# Nanobody mutations at the interface with a DUF4351 protein

The target is a DUF4351 domain-containing protein from Nostocaceae.

Target sequence: MKEEGREQGQIGEAINLTIRLLTRKFGDIGEEKRSLICGLLLSVVQDLSEALLDFNNVHDLQVWLNNVKS

Starting nanobody, numbered sequentially along the chain: QVQLQESGGGLVQAGGSLRLSCAASGTIDNIQMMGWYRQAPGKERELVASITSNGRINYADSVKGRFTISRDNAKNTVYLQMNSLKPEDTAVYYCAVVIRDGYDYYRVYYYWGQGTQVTVSS

This is the structural model for those sequences.
Amino acid sequence: MKEEGREQGQIGEAINLTIRLLTRKFGDIGEEKRSLICGLLLSVVQDLSEALLDFNNVHDLQVWLNNVKS
Amino acid sequence: QVQLQESGGGLVQAGGSLRLSCAASGTIDNIQMMGWYRQAPGKERELVASITSNGRINYADSVKGRFTISRDNAKNTVYLQMNSLKPEDTAVYYCAVVIRDGYDYYRVYYYWGQGTQVTVSS
């Protein structure tokens, strides 16, 4: 059952699109990576949505996520 | 249904401190992130700090070293300790909780608190 009572806004839509694109490319990326993506700044999510075009595997996603805050 | 109870805002002089808290209750299985956004008049709502379900913490560059986010997992409560406050920190601060959909597990939903005003006078 889907519940209403929340406001998605620009960040929510960006997060949801990015997760869906990654899922389409690699299948379920897992709860850990989904959670990490939900904590990112909007500009970083936007960068990820472009960078994912060059990922070859889910490990590339993890490497990218590890480096975005270094 | 998710309920968020925020507290801790107010008026403070520059250099001062405030601590915000936000308790989440209701249908809160599958929390992905808890955090704080802020919105000043005429500006977009921006992330201030987040803590993910696996403990990853992110800060906006403008608050690094001054603000600290923490979470009490037993109470599903997130805190924002704001030190060395500046007039440019003046904004409405919103608690955000991100929850994964029970059906479309690739979809997440943002739930927002009512907002608490933080005003930093010079």

All structures and binding effects described here come from computation, not from measurement.

## S53H

Predicted binding is reduced by S53H, in CDR2. The serine hydrogen bonds to target S35 through both its backbone and its hydroxyl. A histidine ring may be too bulky for such a close approach, but the variant has no reliable modelled complex in which to check this.

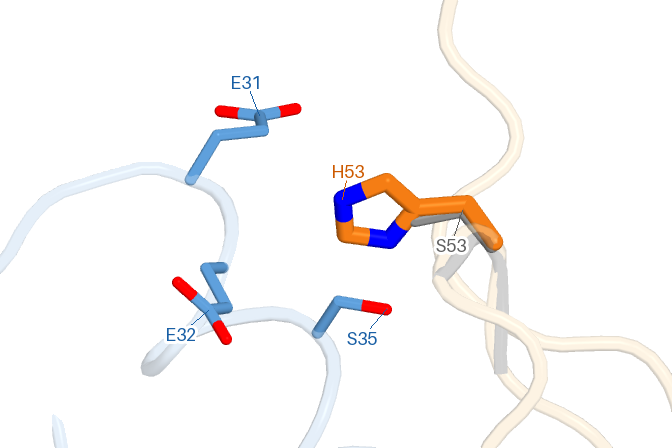
S53H laid onto the earlier design's pose, with the old side chain in gray, the new one in orange and target E31, E32 and S35 in blue. The close-ups each come from a single predicted structure, whose polar contacts are dashed; the text goes by what most predictions agree on, which may be fewer bonds.

## Q32N

In CDR1, Q32N has a negative predicted effect. The glutamine hydrogen bonds to target E31, uses its backbone to bond to target S35, and rests against target C38. Asparagine keeps the amide on a shorter stalk and may lack the reach, though its actual position is unresolved.

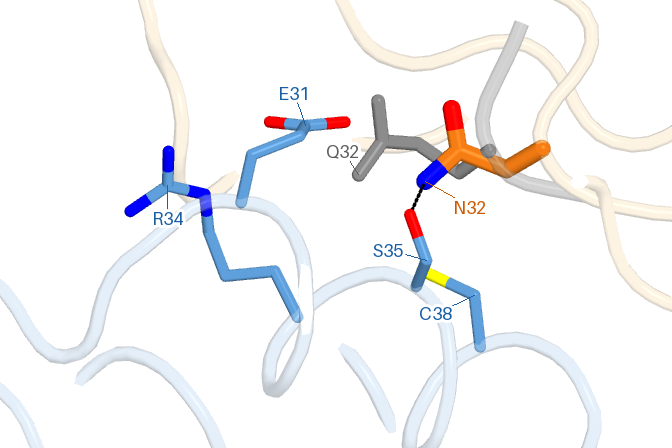
Q32N beside target E31, R34, S35 and C38.

## S50T

Computed binding goes down with S50T, in CDR2. The serine lies against target G39 and hydrogen bonds to its backbone. Glycine lets a partner come very close, so threonine's extra methyl could crowd the site. The variant cannot be placed on the target with confidence.

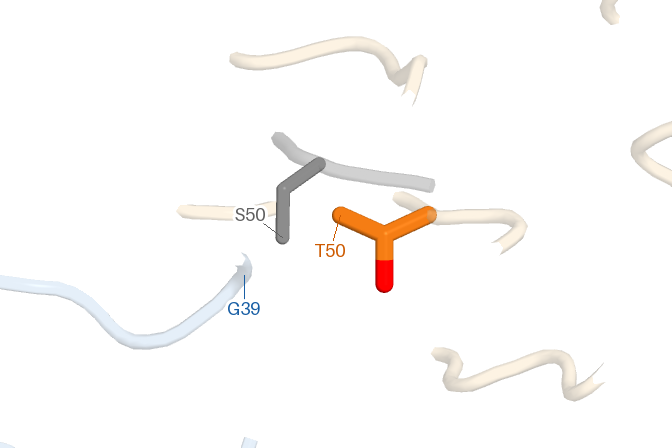
S50T next to target G39.

## R107D+Y109N

The CDR3 pair R107D+Y109N is computed to be unfavorable. Binder R107 sits near the similarly charged target R20, so an aspartate looks reasonable, but the second mutation removes a ring that leans on target R6 and Q8. With no dependable structure for the variant, neither mutation can be singled out.

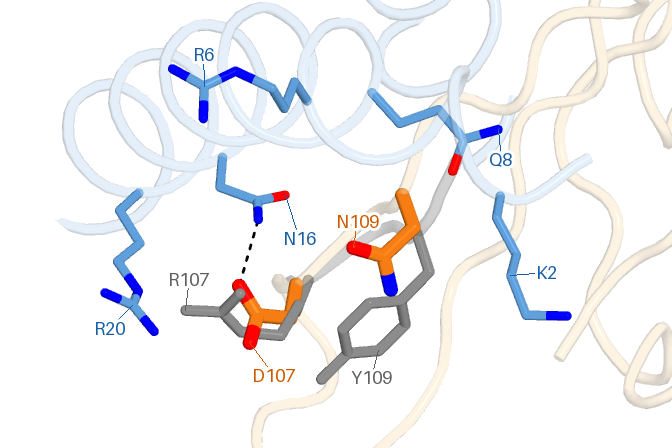
R107D+Y109N with target K2, R6, Q8, N16 and R20.

## M33I+D104E

Combining M33I in CDR1 with D104E in CDR3 reduces predicted binding. The methionine touches target C38, and the aspartate forms a salt bridge with target R20. Both mutations preserve chemical character while changing shape, by branching or by lengthening. Either might disturb the fit, and the modelled complex is too uncertain to tell.

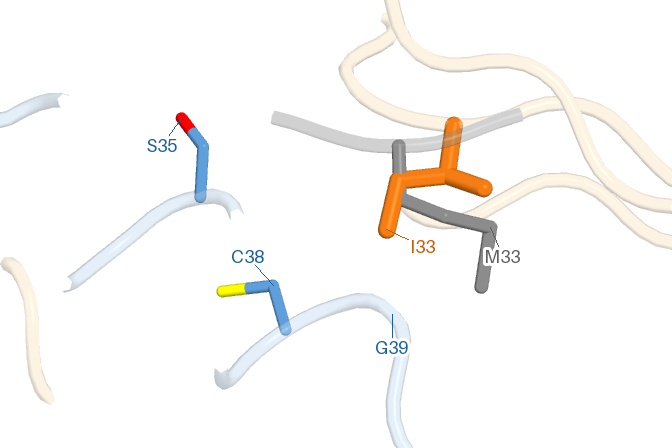
M33I near target S35, C38 and G39.

## Y106W

For Y106W, in CDR3, the predicted effect is negative. The tyrosine rests on target T23 and D28, where a helix gives way to a loop. The larger indole may not fit that surface, although the variant's contacts cannot be established.

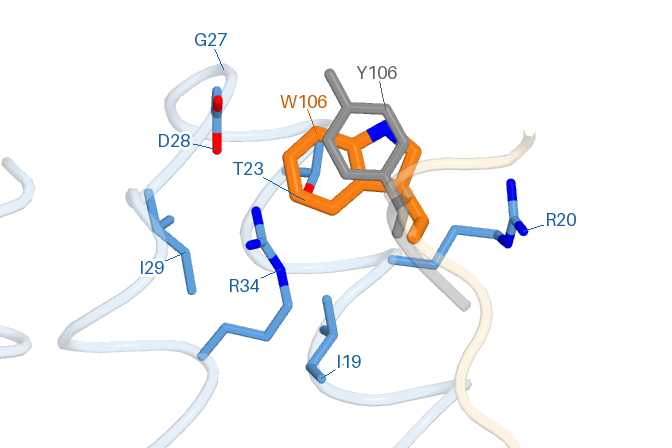
Y106W laid onto the earlier design's pose, among target residues including I19, T23, D28 and R34.

## Y59D+Y106P

With Y59D in CDR2 and Y106P in CDR3, computed binding goes down. Binder Y59 only grazes target L41, whereas binder Y106 lies against target T23 and D28. Proline removes that ring and constrains the loop, but the new aspartate could also contribute, and no trustworthy binding geometry emerges. The starting nanobody remains the best design so far.

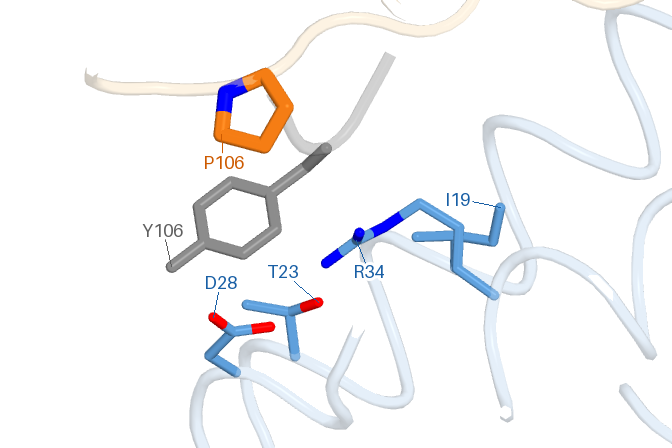
Y106P laid onto the earlier design's pose, with target I19, T23, D28 and R34.

## Q32L

Predicted binding is improved by Q32L, in CDR1. Leucine gives up the hydrogen bond to target E31, but nestles against target E31, S35 and C38 and keeps the backbone bond to S35. Taken with the asparagine result, this suggests that nonpolar bulk serves better here than an amide.

Elsewhere, binder D61 gains a salt bridge to target K69, and binder Y105 loses contact with target D28. Binder R100 leaves the like-charged target R34 and settles against target E31, which may also help. Q32L is carried forward.

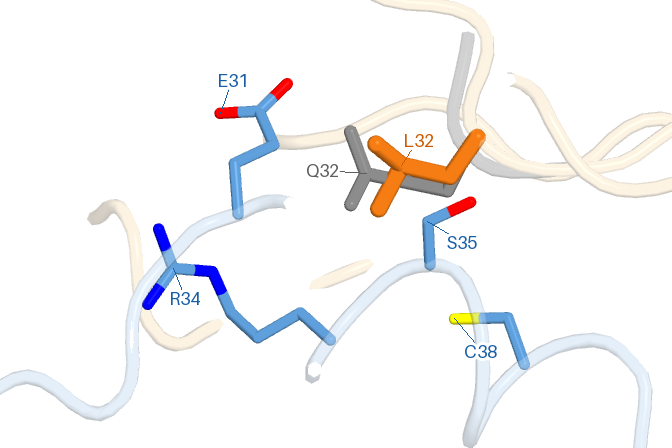
Q32L beside target E31, R34, S35 and C38.

## I57T

Adding I57T, in CDR2, to the Q32L design has a strongly negative predicted effect. The isoleucine only brushes target S70, so its contacts do not explain a loss this large, and the variant yields no reliable complex. The side chain might instead support the shape of CDR2.

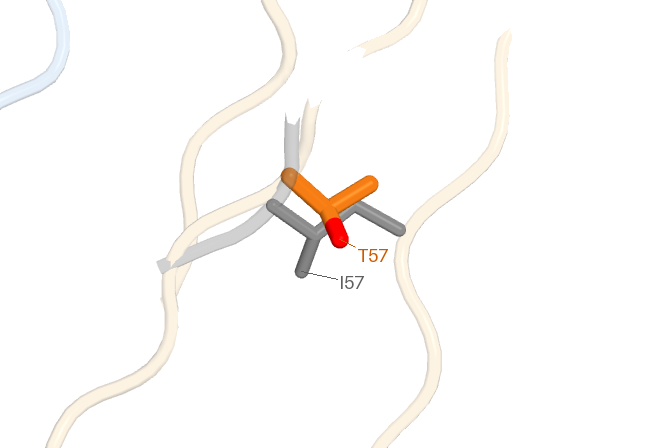
I57T, with no target residue close enough to be drawn.

## Y110F

Computed binding goes up sharply with Y110F, in CDR3. Both rings lie on target I11, G12 and I15, and both residues make a backbone hydrogen bond to target Q8. This helical patch is nonpolar, so removing the hydroxyl plausibly lowers the cost of burying the ring.

The contacts alone do not account for the size of the gain. This model lacks the tyrosine's backbone bond to target E7 and its packing against target Q8, as well as the binder D61 salt bridge, while binder N58 gains contact with target S70. Q32L+Y110F becomes the best design so far.

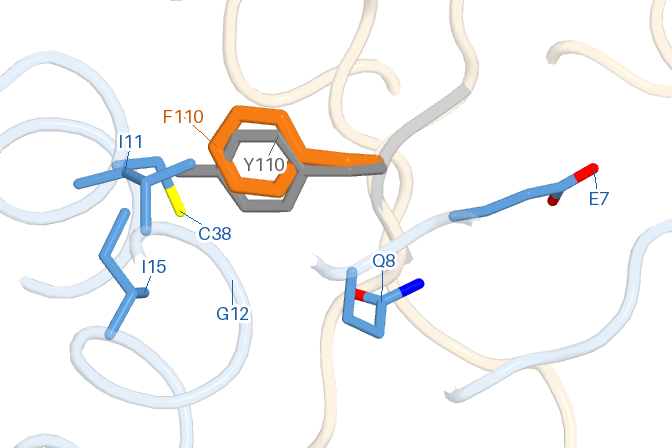
Y110F with target E7, Q8, I11, G12, I15 and C38.

## F110M

At the same position, F110M is computed to be unfavorable. Methionine retains the backbone bond to target Q8 and contact with target I11, but no longer covers target G12 and I15. A flexible chain may fill the patch less well than a ring. Hydrogen bonds from binder N54 to target E32 and from binder R56 to the target V68 backbone also disappear.

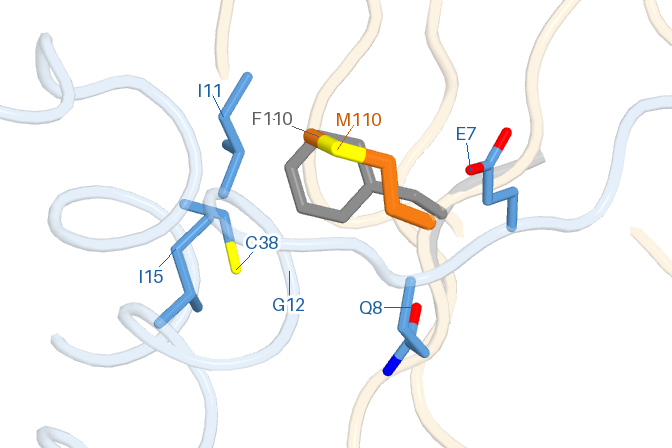
F110M with target E7, Q8, I11, G12, I15 and C38.

## N54M+V108N

Predicted binding is greatly reduced by N54M in CDR2 together with V108N in CDR3. Binder N54 hydrogen bonds to target E32 and touches target L36, while binder V108 meets target C38 and bonds through its backbone to target N16. The pair puts a nonpolar group at a polar contact and an amide at a nonpolar one. Either could be costly, and the variant's placement is uncertain.

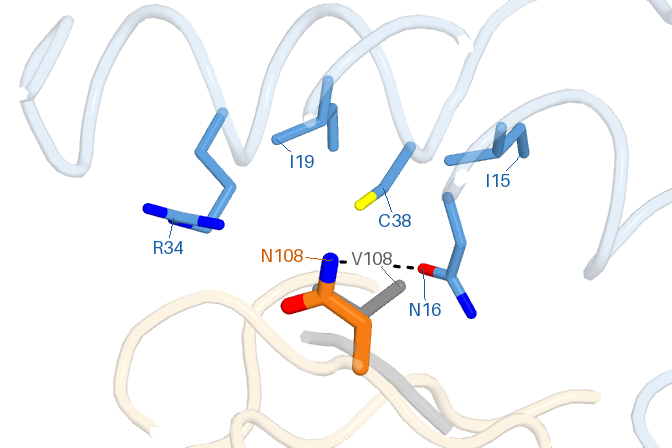
V108N among target I15, N16, I19, R34 and C38.

## F110N

The predicted effect of F110N, in CDR3, is negative. Asparagine preserves the backbone bond to target Q8 but loses the packing against target I11, G12 and I15, probably because it is too small and polar for that surface. Binder M33 gains contact with target G39, and binder N58 parts from target S70. Phenylalanine stays.

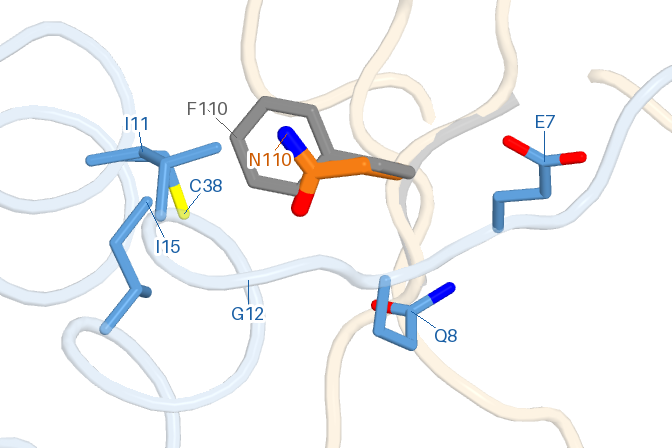
F110N with target E7, Q8, I11, G12, I15 and C38.

## R107H+Y109P

Computed binding goes down when CDR3 carries R107H+Y109P. Histidine makes fuller contact with target N16 than the arginine does, but proline hardly reaches target Q8, on which the tyrosine rests. Binder Y105 and Y106 rearrange their contacts, and binder L32 loses target C38. A reshaped loop could be responsible, though the two mutations cannot be separated.

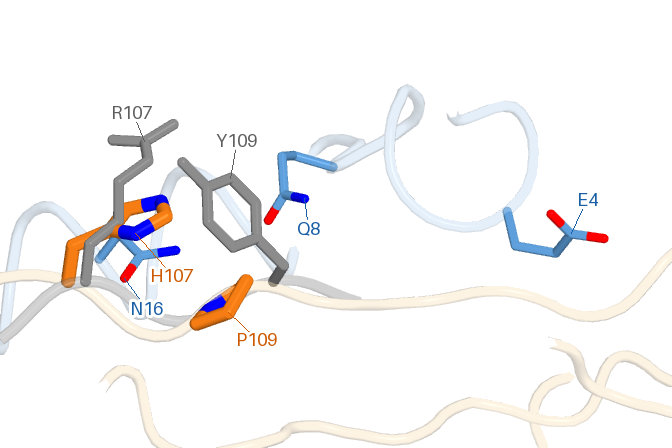
R107H+Y109P near target E4, Q8 and N16.

## T52V+Y109E

T52V in CDR2 with Y109E in CDR3 is computed to be favorable. Valine replaces threonine's hydroxyl with a methyl, keeping contact with target S35 and adding the nonpolar target L36. Glutamate trades the tyrosine's contact with target Q8 for packing and a salt bridge with target R6.

Binder R107 also gains a salt bridge to target E13 and contact with target N16, and binder F110 now rests on target Q8. Better nonpolar fit and charge pairing may both contribute, but no variant isolates either mutation. Both join the best design so far.

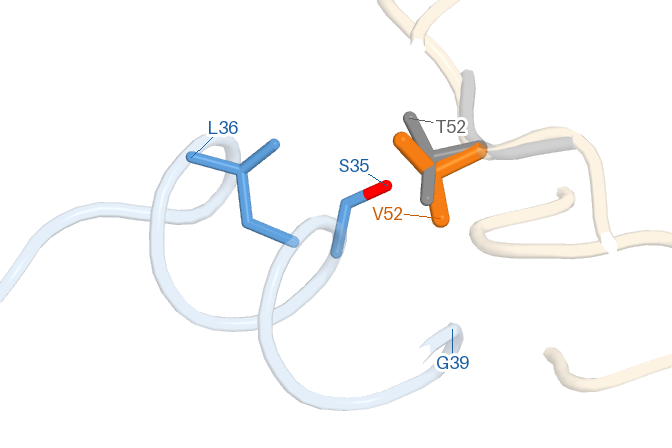
T52V beside target S35, L36 and G39.

## F110L

On this new background, F110L leaves predicted binding essentially unchanged. Leucine keeps the backbone bonds to target E7 and Q8, but of the ring's packing partners retains only target I11. An aromatic ring is therefore apparently not essential. Methionine shows similar packing yet is computed to be unfavorable, so packing alone does not separate them; leucine's lower flexibility or the changed background might. Phenylalanine is retained.

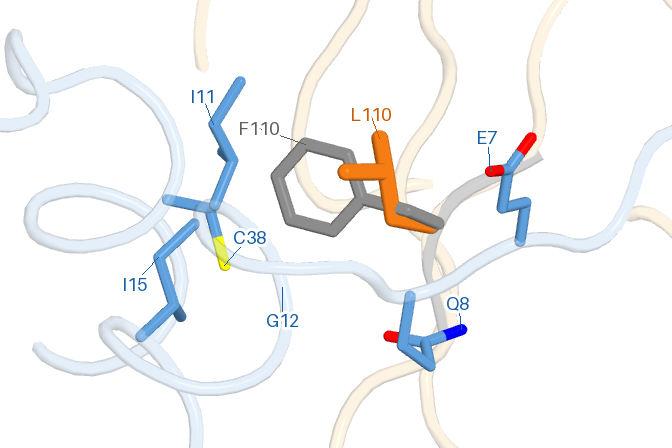
F110L with target E7, Q8, I11, G12, I15 and C38.

## N58Q

The predicted effect of N58Q, in CDR2, is about neutral. The asparagine hydrogen bonds to the backbone of target G39, whereas the longer glutamine only skims target G39 to L41 and V68 to S70. That bond may be worth little, or the light contacts may compensate. The mutation is not carried forward.

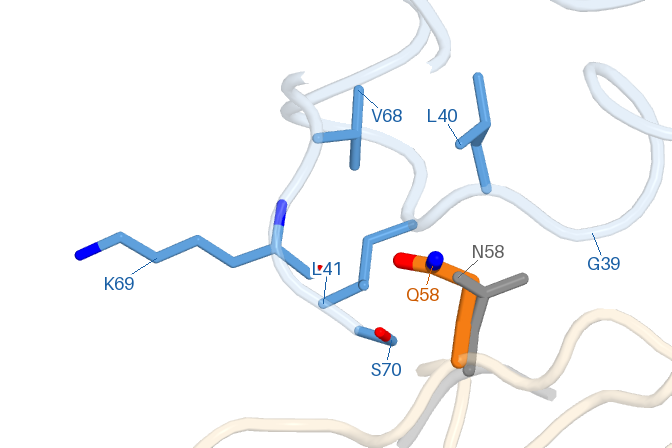
N58Q near target G39, L40, L41, V68, K69 and S70.

## The final design: Q32L+T52V+Y109E+Y110F

The best design overall carries Q32L+T52V+Y109E+Y110F. Its predicted binding is greatly improved over the start, and its interface is modelled with confidence.

Final sequence: QVQLQESGGGLVQAGGSLRLSCAASGTIDNILMMGWYRQAPGKERELVASIVSNGRINYADSVKGRFTISRDNAKNTVYLQMNSLKPEDTAVYYCAVVIRDGYDYYRVEFYWGQGTQVTVSS

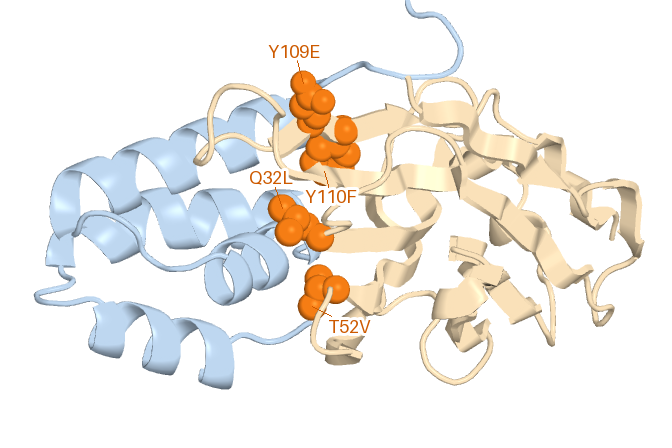
The whole final complex, with the target in pale blue, the binder in pale orange and the side chains of Q32L+T52V+Y109E+Y110F as orange spheres.

## What this target wants from a binder

The predictions favor nonpolar side chains on two helical surfaces. Against target I11, G12 and I15, binder position 110 does well with phenylalanine, or with leucine in the final background, and less well with tyrosine, methionine or asparagine. Along target E31 to C38, binder position 32 prefers leucine to either amide, while binder M33, V98 and V108 gather around target C38.

Around these surfaces, the favored model pairs opposite charges: binder E109 with target R6, binder R107 with target E13, and binder R100 with target E31. The glutamate at binder 109 and the valine at binder 52, which reaches target L36, are supported only as a pair. Backbone hydrogen bonds from binder F110 and W112 hold the target's G5 to Q8 loop.

The predictions also favor keeping small serines at binder positions 50 and 53, where they bond to target G39 and S35, tyrosine over tryptophan at 106, and isoleucine over threonine at 57 despite its minimal contact. Prolines at binder 106 or 109 and the polarity swaps at 54 and 108 are best avoided, although each is tested only in combination.